# A minibinder at the lysine site and hydrophobic face of a BLUF protein

A lysine projected from a helix of the target, a BLUF domain-containing protein from Gilvibacter, into a cluster of acidic side chains on an 81-residue minibinder. All structures and binding outcomes described here came from computational prediction, and none was measured.

Target sequence: MKTSIHTVCYVSTAISTITNDNVNEVFDGIVEKNLSLGITGVLLFSHENFMQVMEGPPHNLLPLYETIKRDQRHHHIIEILNQSTSERMFENYQTGFSIVDNSDQIFSLQKYLRFIEDNFDGAVKKRAEVVRPFIY

Starting binder sequence: GIEKVMERVIEKNKDKFKELKIKLIEEDDEGDMKFSFYYLIKGAKKAKSFEFLISNSTDEEKFDIMMARLNLRYKSWLGSQ

That lysine, K126, formed salt bridges with binder residues D28, E30 and D32. The binder's third strand lay against target K126, V130 and P133, while its second helix ran from target I78 and I80 past F134 to N49 and Y136. Each design applied one or two swaps to the running best, initially the starting binder, and was compared with it.

## The second helix and the acidic cluster

Design 1 combined L72R and S76Q in the binder's second helix, where L72 had rested on target F134 and S76 on target Y136. The pair was predicted to weaken binding greatly, and no reliable complex emerged. Placing a charge against an aromatic ring was a plausible cause, although neither swap was tested alone.

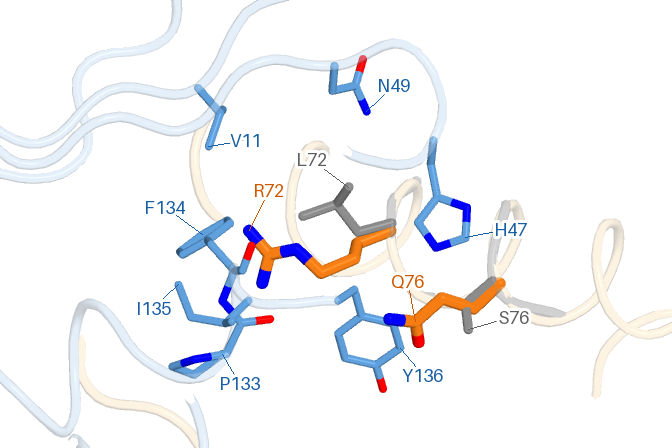
L72R and S76Q overlaid on the earlier pose near target F134 and Y136, with old side chains in gray, new ones in orange and target residues in blue. In every panel, a dashed line is a polar contact in that particular model; the text goes by what most predictions agree on, which may be fewer bonds.

Design 2 made the swap D28Q in the first strand, replacing an aspartate that was salt-bridged to target K126. The predicted effect was negative. Glutamine still hydrogen-bonded to the lysine, but the salt bridge from binder E30 also disappeared. A neutral amide apparently held the lysine within the cluster less well than a carboxylate.

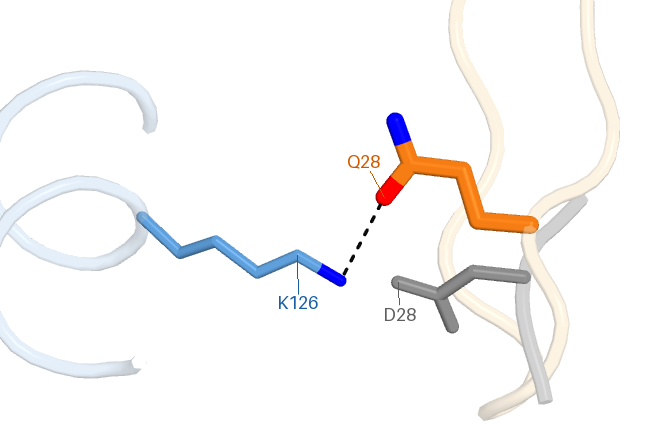
D28Q beside target K126.

Design 3 paired E30V, at a loop residue salt-bridged to target K126, with A68D, at a helix residue that only grazed target V11, I78 and F134. This was predicted to be very harmful, leaving the binder's placement uncertain. Valine could not keep the ion pair, and aspartate brought charge into nonpolar surroundings, so either could have been responsible.

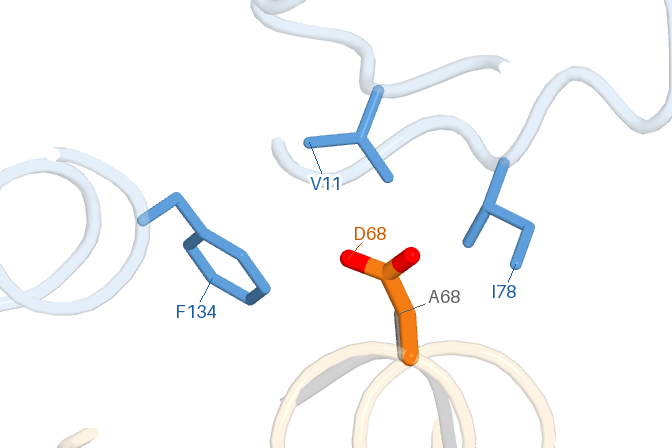
A68D overlaid on the earlier pose near target V11, I78 and F134.

## The third strand and its adjoining loop

Design 4 introduced L53F and I65Y. Binder L53, in the third strand, had lain against target K126 and V130, and I65, in the second helix, against target I80. Binding was predicted to weaken sharply. With no dependable structure to inspect, crowding by the larger rings remained only a possibility.

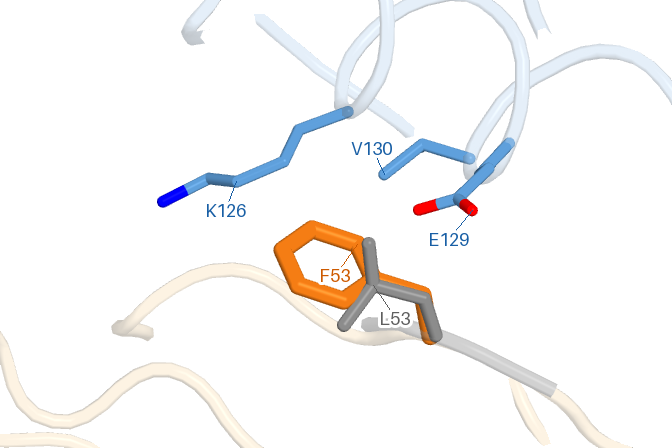
L53F superimposed on the earlier pose with target K126, E129 and V130.

Design 5 carried L53F alone, again replacing the leucine that met target K126 and V130. The predicted effect was strongly negative, and the binding geometry was again unresolved. This swap was therefore sufficient to disrupt the modelled complex, perhaps because a rigid, flat ring fitted poorly where a branched chain had sat. The separate effect of I65Y remained unknown.

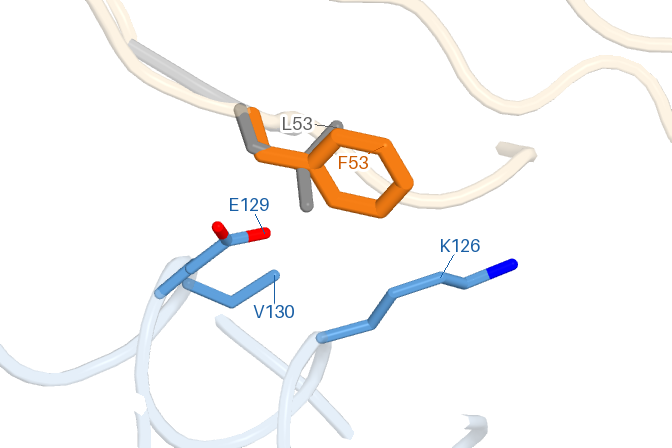
The single swap L53F on the earlier pose, facing target K126, E129 and V130.

Design 6 made the swap S55L in the adjoining loop, where serine had only brushed target Q83 and V130. It was predicted to strengthen binding. Leucine reached target L81 and V130, probably covering nonpolar surface that the short, polar serine had left open. This design became the running best.

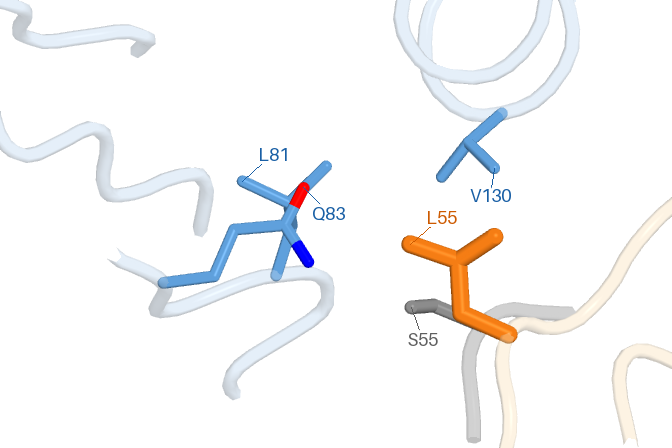
S55L among target L81, Q83 and V130.

Design 7 combined L53Q, at the contact with target K126 and V130, and D64Y, at a helix residue lying against target I78. Together they were predicted to be highly harmful, and the binder found no well-defined position. A polar amide may have been a poor partner for V130, though the bulk of tyrosine could also have interfered.

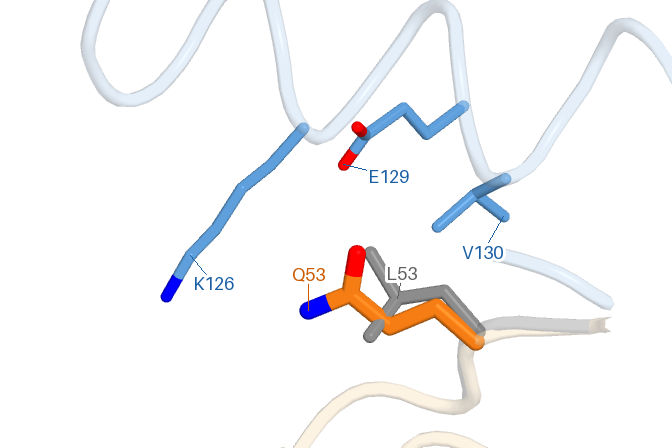
L53Q overlaid on the earlier pose beside target K126, E129 and V130.

## The hydrophobic face around target V130 and F134

Design 8 brought together L55F and L72A. In the running best, binder L55 touched target L81 and V130, while L72 nestled among target N49, F134 and Y136. The swaps were predicted to weaken binding severely, and new contacts could not be assigned reliably. Alanine may have left a gap beside the aromatic residues, or phenylalanine may have overfilled the loop's site.

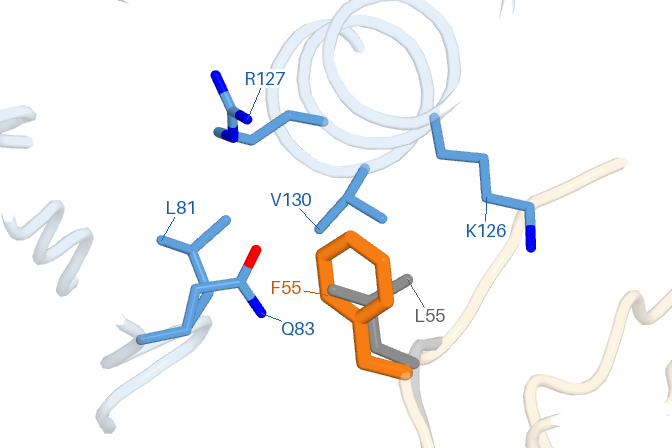
L55F with target L81, Q83, K126, R127 and V130.

Design 9 altered the second helix with D64S, at the contact with target I78, and L72K, at the contact with target N49, F134 and Y136. A large negative effect was predicted, without a trustworthy bound arrangement. The cost of partly burying lysine's charge was one likely explanation, and the shorter side chain at position 64 could have added to it.

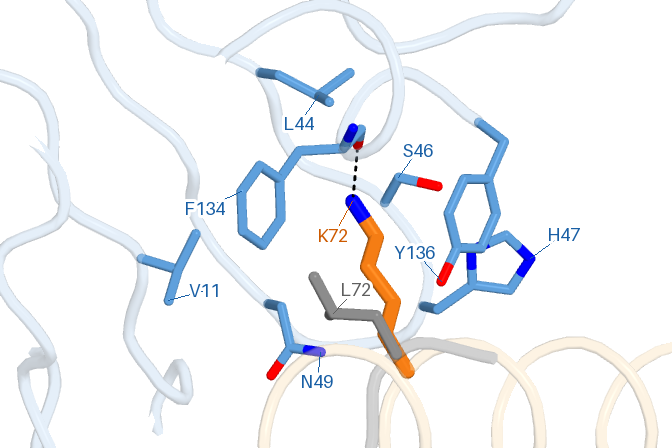
L72K near target V11, N49, F134 and Y136.

Design 10 paired F52L in the third strand with S76A in the second helix. Binder F52 made only glancing contact with target P133 in the running best, and S76 sat against target H47 and Y136. The pair was predicted to strengthen binding greatly. L52 settled onto both P133 and F134, while A76 kept the serine's partners. Leucine probably fitted this surface better than the ring had, and alanine both favors helices and lacks a hydroxyl that would be costly to bury. Their contributions were not separated, and both joined S55L in the running best.

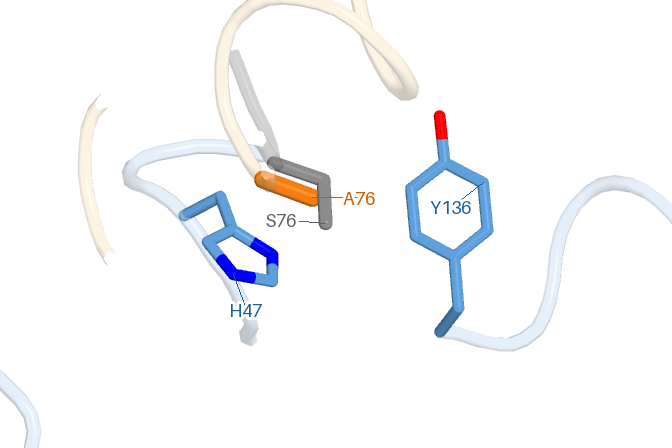
S76A beside target H47 and Y136.

Design 11 changed neighboring strand residues with L52Y and L53R. Binder L52 had covered target P133 and F134, and L53 had touched target K126, E129 and V130. The combination was predicted to be harmful. Y52 lay against V130 and P133 and hydrogen-bonded to the V130 backbone, while R53 stayed on K126 and formed a salt bridge with E129.

Elsewhere, binder A68 gained contact with target F134, but binder E61 approached the like-charged target E79. The hydrogen bonds from binder R69 to the target P133 backbone and from binder K75 to target N49 were lost, as was the contact of binder R73 with target Y136. The strand's new polar interactions thus seemed to come at the expense of the helix.

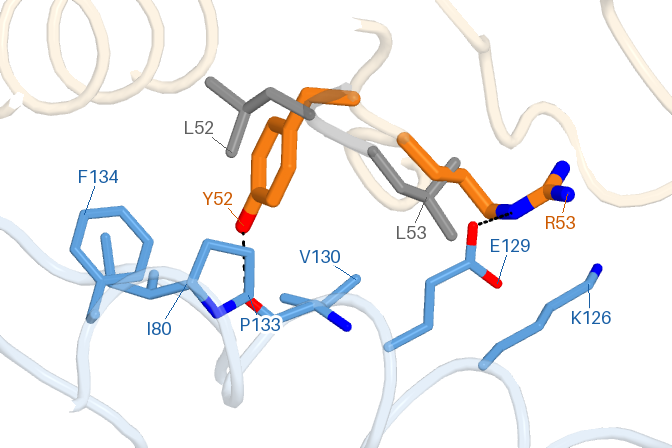
L52Y and L53R facing target K126, E129, V130, P133 and F134.

Design 12 contained L53E, replacing the leucine against target K126, E129 and V130, and D64N, replacing the aspartate against target I78. Binding was predicted to weaken markedly, and no convincing complex formed. Although glutamate might have attracted K126, it would also have faced the negative E129 and the nonpolar V130, which offered a likelier explanation than the modest change at position 64.

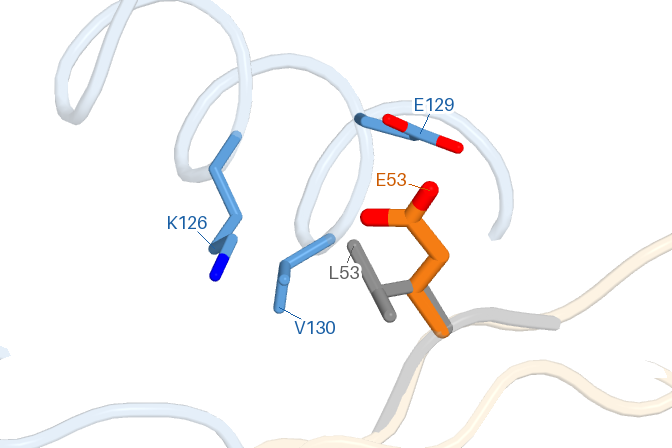
L53E superimposed on the earlier pose near target K126, E129 and V130.

## The second helix along target P133 and Y136

Design 13 made the swaps K75F and A76R. Binder K75 had hydrogen-bonded to target N49, and A76 had fitted against target H47 and Y136. The predicted effect was strongly negative. F75 found no lasting partner, and R76 retained only Y136. Binder L52 also lost its contacts with target P133 and F134, and binder R69 lost its backbone hydrogen bond, suggesting that the substitutions at this end of the helix had disturbed the wider interface.

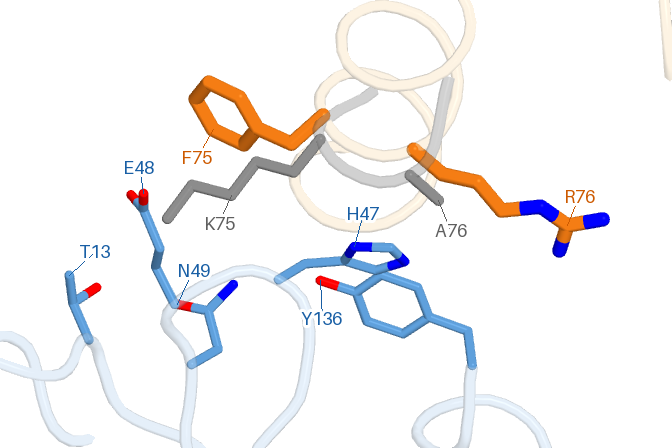
K75F and A76R near target H47, N49 and Y136.

Design 14 combined A68R and L72D, where alanine had touched target I78 and leucine had touched target F134 and Y136. These swaps were predicted to be very harmful, and the binder could not be placed with confidence. Both put charge on the nonpolar face of the helix, where shedding water without a countercharge on the target was probably costly.

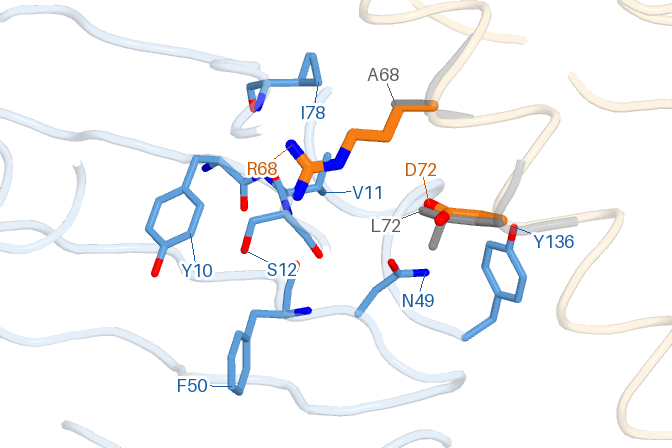
A68R and L72D overlaid on the earlier pose with target V11, N49, I78 and Y136.

Design 15 introduced L52D and R69K. Both original binder residues had rested on target P133 and F134, and R69 had also hydrogen-bonded to the P133 backbone. The pair was predicted to weaken binding. D52 scarcely reached P133, and K69 kept the packing without the hydrogen bond, which binder R73 supplied instead. Binder L72 gained target H47, but L55 lost a contact it had by then made with target K126, and A68 lost target I78. Reduced nonpolar coverage plausibly outweighed the gains.

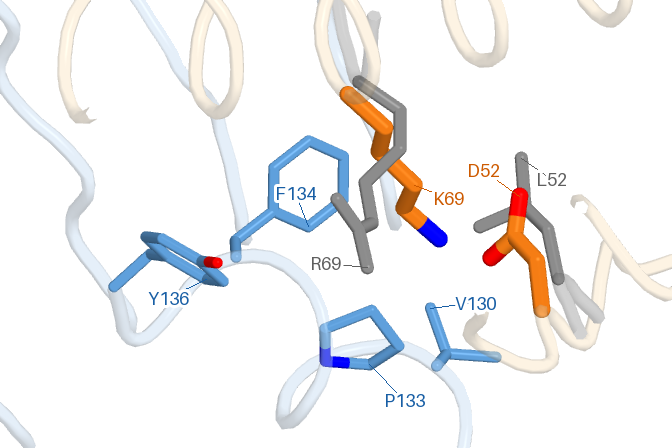
L52D and R69K beside target V130, P133, F134 and Y136.

## Both helices and the acidic cluster

Design 16 paired K16R, at a first-helix position without persistent target contact, with R69Q, at the residue that lay on target P133 and F134 and bonded to the P133 backbone. The predicted effect was positive, and both swaps entered the running best. R16 likewise made no steady contact, and Q69 reproduced the arginine's interactions, so the contacts did not explain the gain. Glutamine may have supplied the same hydrogen bond without holding a charge near nonpolar surface, but a contribution from K16R could not be excluded.

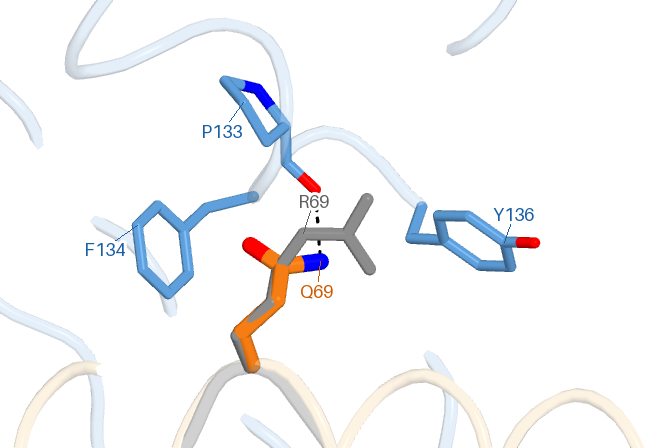
R69Q with target P133, F134 and Y136.

Design 17 combined D32L in the second strand with L72R. Binder D32 had lain against target K126 and formed a salt bridge with it, while L72 had covered target F134 and Y136. Binding was predicted to weaken greatly, with no credible docked structure. As in design 1, arginine at position 72 was suspect, although the removal of an acidic partner for K126 offered another explanation.

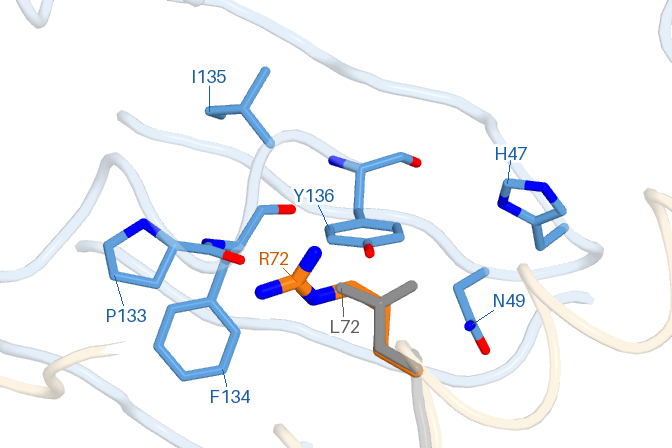
L72R superimposed on the earlier pose among target N49, F134 and Y136.

Design 18 made the swap R8K in the first helix, where arginine had no stable contact with the target. It was predicted to be harmless, leaving binding about the same. Lysine preserved the charge and also stayed out of the interface, which probably accounted for the neutral result. The swap was not carried forward.

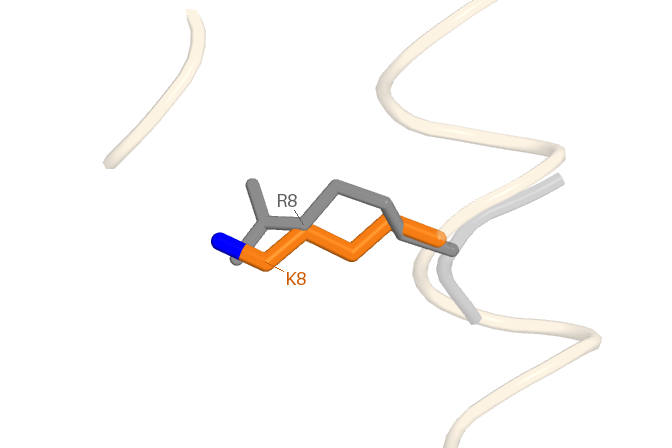
R8K on the binder, with no target residue near enough to be shown.

## The whole interface

Design 16 was the best overall. It carried K16R, F52L, S55L, R69Q and S76A, had a confidently modelled interface, and was predicted to bind far better than the starting binder.

Final binder sequence: GIEKVMERVIEKNKDRFKELKIKLIEEDDEGDMKFSFYYLIKGAKKAKSFELLILNSTDEEKFDIMMAQLNLRYKAWLGSQ

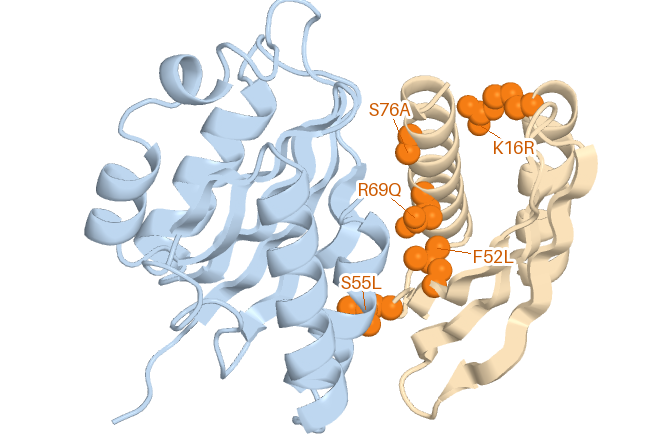
The final complex, with the target in pale blue, the binder in pale orange and side chains that differ from the start as orange spheres.

The predictions favored a binder that met this target's hydrophobic face with medium-sized aliphatic side chains. Leucine suited position 52 against target P133 and F134, positions 53 and 55 against K126 and V130, and position 72 against F134 and Y136. Binder I65 covered target I80 and F134, with small alanines at position 68 against I78 and position 76 against H47 and Y136. Around that core, the preferred design kept acidic residues at 28, 30 and 32 for target K126, a glutamine at 69 for the P133 backbone, and the hydrogen-bonding R73 and K75 for target Y136 and N49, respectively.

The clearest things to avoid, each shown by a single swap, were phenylalanine at binder position 53 and a neutral amide in place of the acid at 28. Evidence from paired swaps also argued against charging or shortening L72, putting polar or charged residues at 52, 53 or 68, and enlarging position 76. Overall, the predictions favored close nonpolar packing with the surrounding salt bridges and hydrogen bonds left intact.